The target is a DUF4279 domain-containing protein from Alteromonadales.

Target sequence: MIEEISVSVNFCGNKFSPHKAEEVTGLALSNKIEFGDIALSGKYKGKPVPYGSGTLKVPQEINMHERILWLTNALSDKVNTLRKLGADEPHIYIGYFYKEQCNLTLTKREIAAIAKLDLEFCFSCYDISDGE

Starting nanobody, numbered sequentially rather than by an antibody scheme: EVQLVESGGGLVQPGGSLRLSCAASDYDISDAVMGWYRQAPGKGREFVAAIDQYDFTIYADSVKGRFTISRDNSKNTVYLQMNSLRAEDTAVYYCAARDAFGGRYRYWGQGTQVTVSS

Computed backbone of the complex, before any changes:
């Protein structure tokens, strides 16, 4: 049984700058897009992007059972700042990759830590078996 | 019509390397979960690797440390770098795609043959 979880938050908005967000918060963001960048792919390919975006990803070397608390600790007291910098309705993303059964238990501590961030929570299960 | 087209397969000696490509048309991989599967003769199709929309990667145990999945959204293409190839890696390799936040792979490529033989 292969079990892996992807844990991240994407910060995005018309006035959001991932570079400025890194400067102000000290967070390291990936997949950074600045307002006005010429898109290389997607809906705006070849055109100026009308938003900024950046993703905080939990490093894959972090033990699977520690990833949620890693994220909540990294974002501790920074979410309101990110909203003031233009991040519109960010949500915590958990992608769960499994073969047989999708079982994930969130501890009471994890639930409380998530709740303190005041973020929406998205959970997606991906069956990686032979394509069914 | 959505199409996924694999390329880069071939015959290679044990210990060799190959890089597979999967070019998508009429489908934006930027928000997709992309995967590689393989099927050896007389066997079922098995998972090899996947990459989500945030570049999180997952590998089957049999290929960890030898294979690397990656993507280039500007070329709408997913890659599988296969190093230290072994005879048991011989298979037809298939690219698969599903929308992020979707449950199932919805599009499959035609496959490309990889043969590892001395």
């Amino acid at each position: 049984m292969i079990e892996e979880i992807s844990v991240s938050v994407n910060f995005c908005g018309n006035k959001f700058s991932p570079h400025k967000a890194e400067e102000v918060t000290g967070l390291a963001l990936s997949n950074k897009i600045e307002f006005g960048d010429i898109a290389l792919s997607g809906k705006y390919k070849g055109k100026p992007v009308p938003y900024g975006s950046g993703t905080l990803k939990v490093p894959q070397e972090i033990n699977m059972h520690e990833r949620i608390l890693w994220l909540t600790n990294a974002l501790s007291d920074k979410v309101n700042t990110l909203r003031k910098l233009g991040a519109d309705e960010p949500h915590i993303y958990i992608g769960y990759f499994y073969k047989e059964q999708c079982n994930l238990t969130l501890t009471k501590r994890e639930i409380a830590a998530i709740a303190k961030l005041d973020l929406e929570f998205c959970f997606s299960c991906y069956d990686i078996s032979d394509g069914e | 019509e959505v199409q996924l087209v694999e390329s880069g397969g071939g015959l290679v000696q044990p210990g060799g390397s190959l890089r597979l490509s999967c070019a998508a048309s009429d489908y934006d991989i930027s928000d997709a979960v992309m995967g590689w599967y393989r099927q050896a003769p007389g066997k079922g199709r098995e998972f090899v690797a996947a990459i989500d929309q945030y570049d999180f990667t997952i590998y089957a145990d049999s290929v960890k440390g030898r294979f690397t999945i990656s993507r280039d959204n500007s070329k709408n293409t997913v890659y599988l770098q296969m190093n230290s190839l072994r005879a048991e890696d011989t298979a037809v390799y298939y690219c698969a795609a599903r929308d992020a936040f979707g449950g199932r792979y919805r599009y499959w490529g035609q496959g490309t043959q990889v043969t590892v033989s001395s």

All structures and changes in binding described here are computer predictions, not measurements.

Q: How does V33W+Y105N alter the way the binder recognises the target?

A: Predicted recognition worsens, so the starting sequence remains the working design. In CDR1, Trp33 keeps valine's contact with target Tyr126 and also reaches Phe97. In CDR3, Asn105 replaces a loosely engaged tyrosine and makes a backbone hydrogen bond to target Asp130. Binder Ser30 loses its bond to target Ser41, but the contacts do not clearly explain the decline.

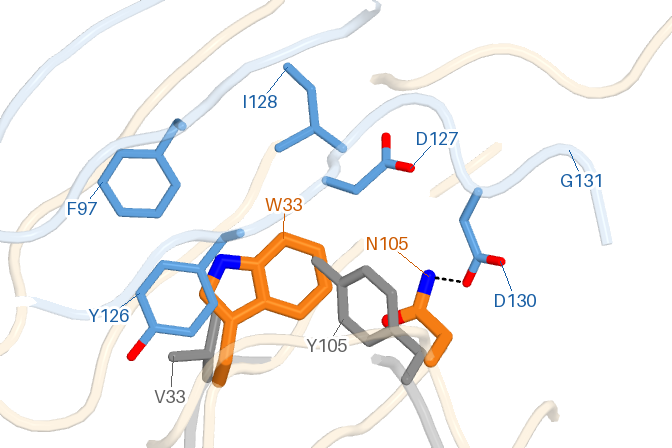
V33W+Y105N near target Phe97, Tyr126 and Asp130, with old side chains gray, new ones orange and target residues blue. Each close-up shows one of several predicted models, with close polar atoms joined by dashes; a bond that most other predictions lack is treated as absent in the text.

Q: Is F56Y+R98Q an improvement or a regression in binding?

A: A predicted improvement, and it becomes the working design. In CDR2, Phe56 only rests against the target. Tyr56 stays against target Ser6 and Gln60, trades Glu4, Ile5 and Phe97 for Lys57 and Arg67, and hydrogen-bonds to the backbone of Val7 and Val58. In CDR3, Gln98 retains target Tyr126 but loses arginine's bond to the Asp127 backbone. The added hydroxyl plausibly anchors the ring, though neither substitution is tested alone.

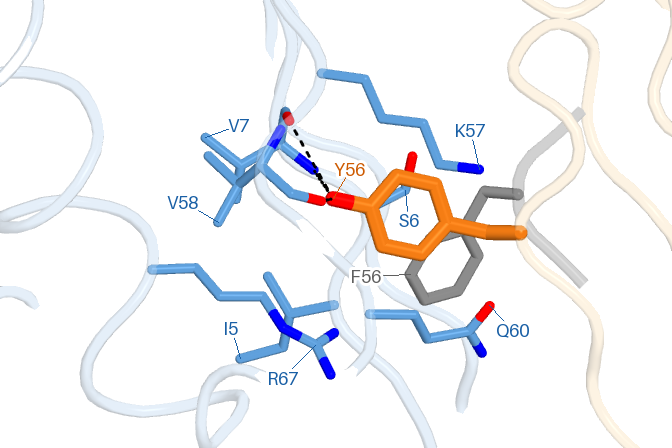
F56Y among target Ser6, Val7, Lys57, Val58, Gln60 and Arg67.

Q: Does Y54Q+D99P+R106E help, hurt or make no difference?

A: It helps in the prediction, and all three substitutions carry forward. In CDR2, Gln54 exchanges tyrosine's packing against target Ser8, Thr55 and Tyr93 for a hydrogen bond to Asn31. In CDR3, position 99 stays peripheral, while Glu106 loses arginine's bond to the target's Asp127 backbone. Binder Gln98 now bonds there, and binder Gln53 bonds to target Tyr126. This rearranged polar network may account for the gain.

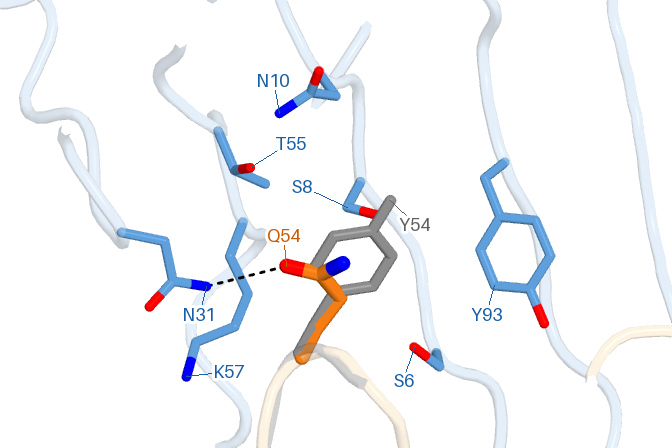
Y54Q beside target Asn31, Thr55, Lys57 and Tyr93.

Q: Is binding preserved, improved or reduced following D52Y+P99F+F101T?

A: Modelled binding is reduced, and the working design stays. In CDR2, Asp52 hydrogen-bonds to target Ser6, whereas Tyr52 only lies against Ser6, Phe97 and Tyr126. Binder Gln53 and Gln54 also lose hydrogen bonds, suggesting that the bulky ring unsettles the loop. Binder positions 99 and 101 graze the target before and after.

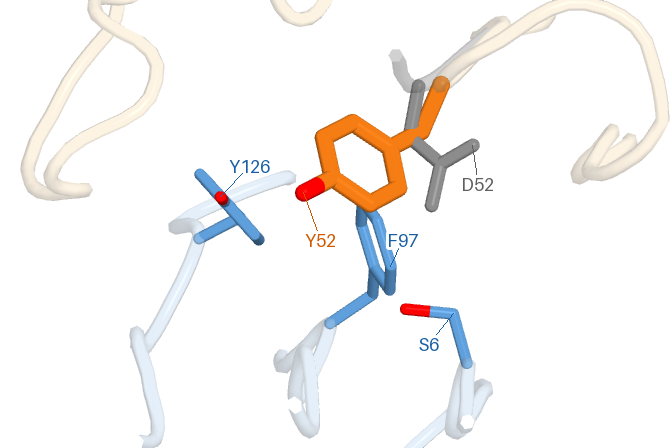
D52Y with target Ser6, Phe97 and Tyr126.

Q: Is F101D+Y105P a stronger binder than the working design?

A: Yes, it is predicted to be stronger, and it becomes the new working design. Binder position 101 still only brushes target Ser124, and Pro105 gives up tyrosine's packing against target Ile128. No new contact explains the gain. Proline may stiffen CDR3 in a useful shape, but that is conjecture.

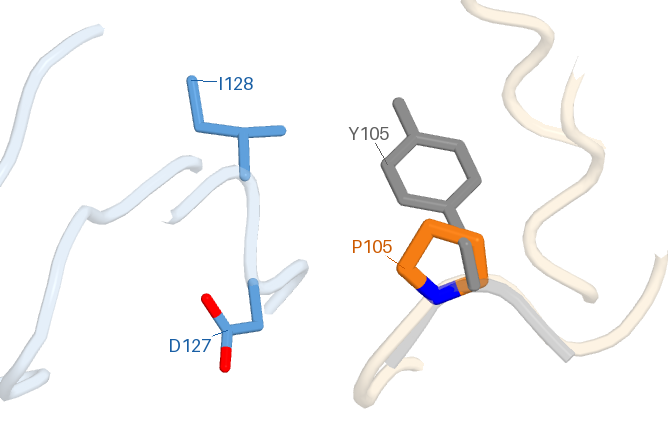
Y105P near target Asp127 and Ile128.

Q: Relative to the working design, is Q98H+P105D a tighter or a looser binder?

A: Much looser in the prediction, so it is dropped. His98 stays against target Tyr126 but lacks glutamine's bond to the Asp127 backbone, and Asp105 finds no stable partner. Binder Gly103 also loses its backbone pairing with target Cys125 and Asp127, and binder Arg104 stops packing against Asp127. CDR3 appears to peel away from this target strand.

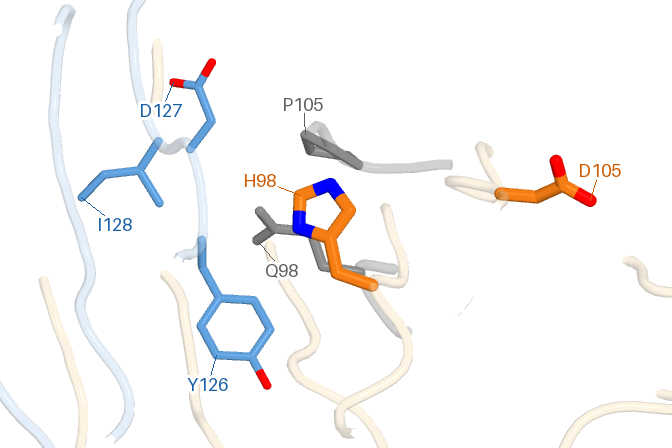
Q98H+P105D along target Tyr126, Asp127 and Ile128.

Q: How does Y56R+I58T+R104F alter recognition of the target?

A: Computed recognition worsens sharply, and nothing is kept. Arg56 loses tyrosine's bond to target Val7 and brings a positive charge close to Arg67, where repulsion is likely. In CDR2, the smaller Thr58 keeps target Glu4 but loses Phe97. In CDR3, Phe104 still touches target Asp127 but cannot form arginine's salt bridge. Any of these could contribute.

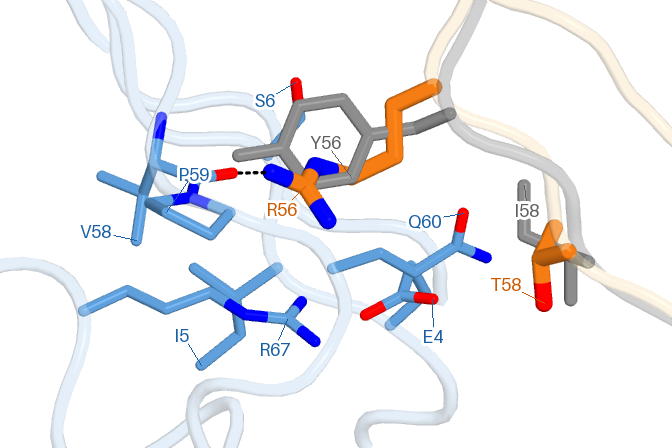
Y56R+I58T near target Glu4, Ser6, Val58 and Arg67.

Q: In terms of binding, is V33M+Q98H an improvement or a regression?

A: A predicted regression, leaving the working design unchanged. Met33 touches target Phe97 and Tyr126 just as valine does, and His98 again lacks the bond to the target's Asp127 backbone. Histidine may suit this position poorly, but the missing bond is an incomplete explanation, since F56Y+R98Q improves despite losing it.

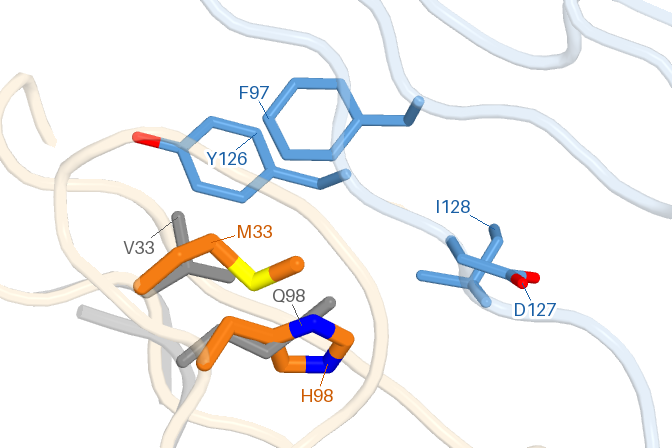
V33M+Q98H with target Phe97, Tyr126 and Asp127.

Q: How does Q54W+Y56Q rate: helpful, harmful or neutral?

A: Very harmful to predicted binding, so it is set aside. Trp54 lies against target Asn10, Thr55 and Tyr93 but forfeits the bond to Asn31. Gln56 bonds to target Ser6, giving up tyrosine's bonds to Val7 and Val58 and its packing against Gln60 and Arg67. A ring at binder position 54 apparently cannot make up for these losses.

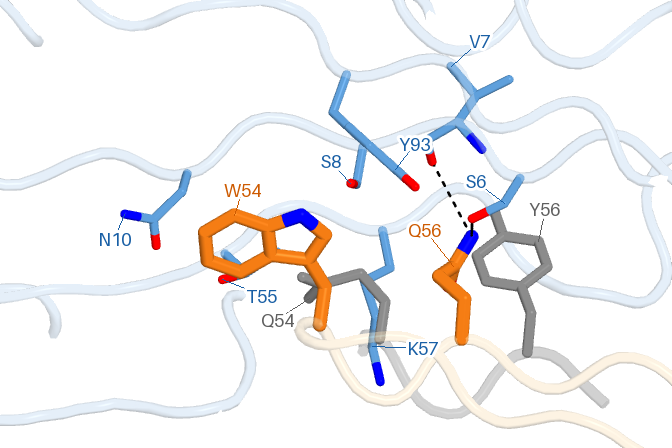
Q54W+Y56Q among target Ser6, Asn10, Thr55, Lys57 and Tyr93.

Q: Following Y56F+P105F, is binding preserved, improved or reduced?

A: It is predicted to be reduced, and neither substitution is kept. Phe56 still sits against target Ser6, Gln60 and Arg67, but without a hydroxyl it loses the bonds to Val7 and Val58. Phe105 gains packing against target Ile128, while binder Arg104 loses its packing against target Asp127. The result fits a role for the hydroxyl, the proline or both.

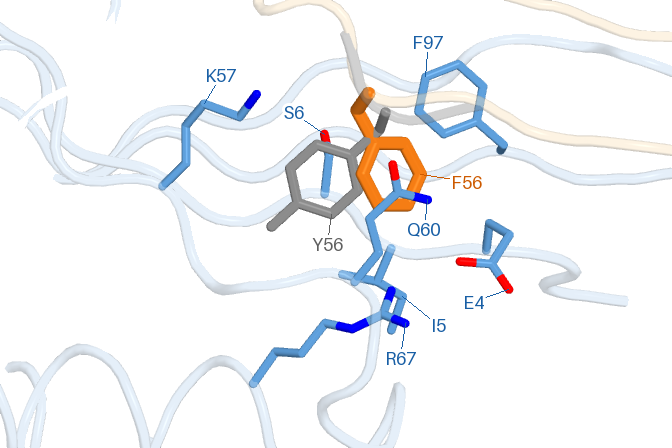
Y56F beside target Glu4, Ser6, Gln60 and Arg67.

Q: Does Y56N+R104H bind more strongly than the working design?

A: No, it is expected to bind far more weakly, and is discarded. Of tyrosine's target partners, the short Asn56 retains only Ser6. His104 stays against target Asp127, with a hydrogen bond replacing the salt bridge. Vacating much of the tyrosine's site seems the likelier cause.

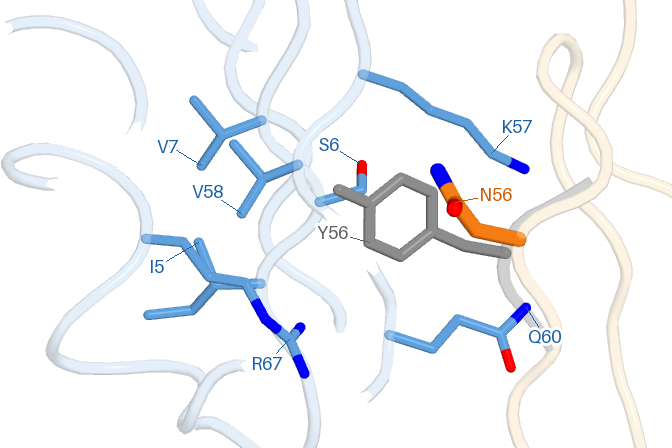
Y56N with target Ser6, Val7, Val58, Gln60 and Arg67.

Q: Does Y56R+I58T+G102M give a tighter or a looser binder?

A: A far looser one by prediction, so the working design stands. The substitutions replace the well-connected Tyr56 and Ile58, along with a CDR3 glycine that skims target Cys125 and Tyr126. This variant cannot be placed reliably on the target, so its contacts offer no explanation.

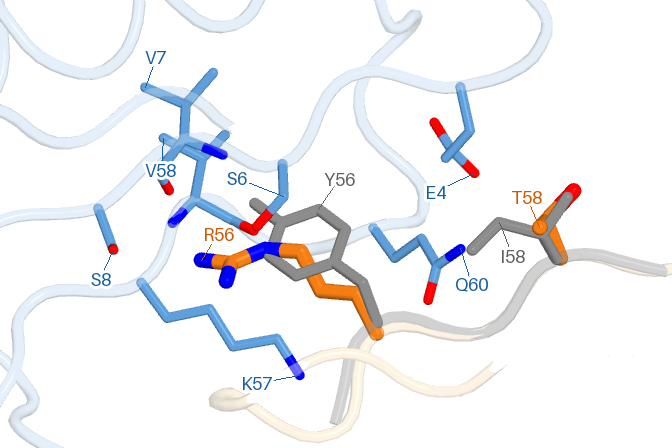
Y56R+I58T laid onto the working design's pose, near target Glu4, Ser6, Val58 and Gln60.

Q: What does Y56R+P99F do to recognition of the target?

A: Modelled recognition worsens, and the pair is rejected. Arg56 hydrogen-bonds to target Ser6, Gln60 and the Val58 backbone, yet loses Val7 and again sits near the positive Arg67. Binder Gln54 loses its bond to target Asn31, while Phe99 is as peripheral as proline. The decline is milder than in the Arg56 designs carrying I58T, hinting that binder Ile58 matters, although other substitutions differ too.

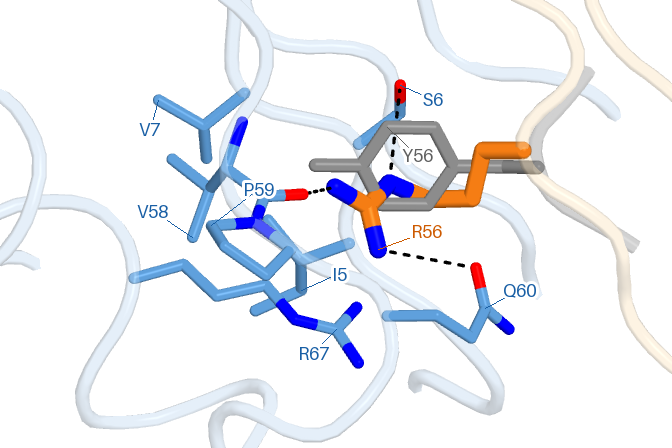
Y56R among target Ser6, Val58, Gln60 and Arg67.

Q: Is Q53L+Y56W an improvement or a regression over the working design?

A: A regression in computed binding, so it is not carried forward. Leu53 cannot make glutamine's hydrogen bond to target Tyr126. Trp56 packs broadly, including against target Glu4, Ile5 and Arg67, but makes neither of tyrosine's bonds to the target backbone. A larger ring seems not to compensate for the lost polar contacts.

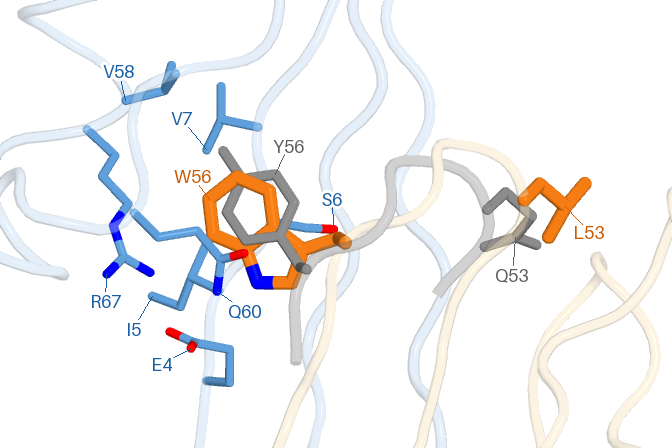
Q53L+Y56W with target Glu4, Ile5, Ser6, Val58 and Arg67.

Q: Does Q53M+Q98Y+R104F help, hurt or prove neutral?

A: It is about neutral in the prediction, and the working design stays. Met53 trades the bond to target Tyr126 for packing against Tyr93. Tyr98 loses the bond to target Asp127 but adds Ile128, and Phe104 loses the salt bridge but reaches target Gly131. Binder Ala100 also loses its backbone hydrogen bonds. Here, new packing may offset the lost polar contacts.

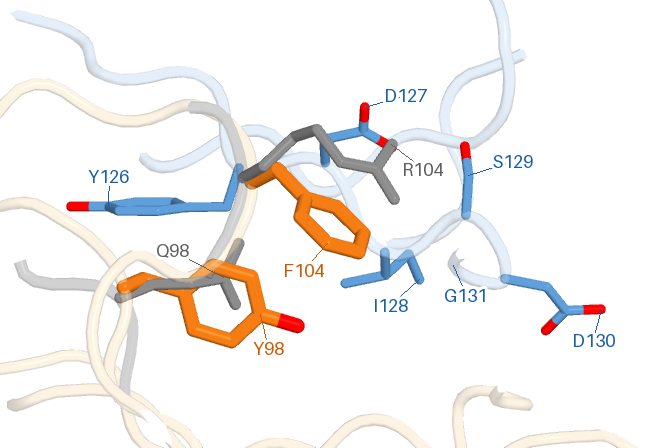
Q98Y+R104F along target Tyr126, Asp127, Ile128 and Gly131.

The best design overall is the fifth, which carries Y54Q+F56Y+R98Q+D99P+F101D+Y105P+R106E. It is predicted to bind far better than the start, with a confidently modelled interface.

Final sequence: EVQLVESGGGLVQPGGSLRLSCAASDYDISDAVMGWYRQAPGKGREFVAAIDQQDYTIYADSVKGRFTISRDNSKNTVYLQMNSLRAEDTAVYYCAAQPADGGRPEYWGQGTQVTVSS

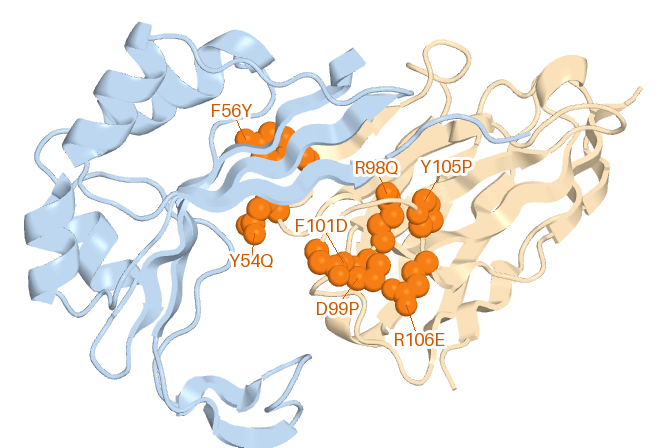
The final complex, with the target pale blue, the binder pale orange and side chains that differ from the start as orange spheres.

What does this target want from a binder? The predictions most consistently favor tyrosine at binder position 56, where it combines ring packing with hydrogen bonds to the backbone of target Val7 and Val58. Around it, they favor polar side chains at 52 and 54 that bond to target Ser6 and Asn31, and a hydrophobic Ile58 against target Phe97. Valine suffices at binder position 33.

In CDR3, they favor a loop that lies along the target strand from Ser124 to Asp127, with binder Gly103 pairing backbone to backbone and Pro105 perhaps holding the shape. Binder Gln98 and Arg104, like Gln53 in CDR2, supply polar contacts, though swapping all three for side chains that pack does about as well.

Designs fare worse in the predictions with histidine at 98, bulkier residues at 33, 52 or 54, or any tested replacement for Tyr56, including a positive charge beside target Arg67. Because substitutions always arrive together, each of these preferences remains an inference.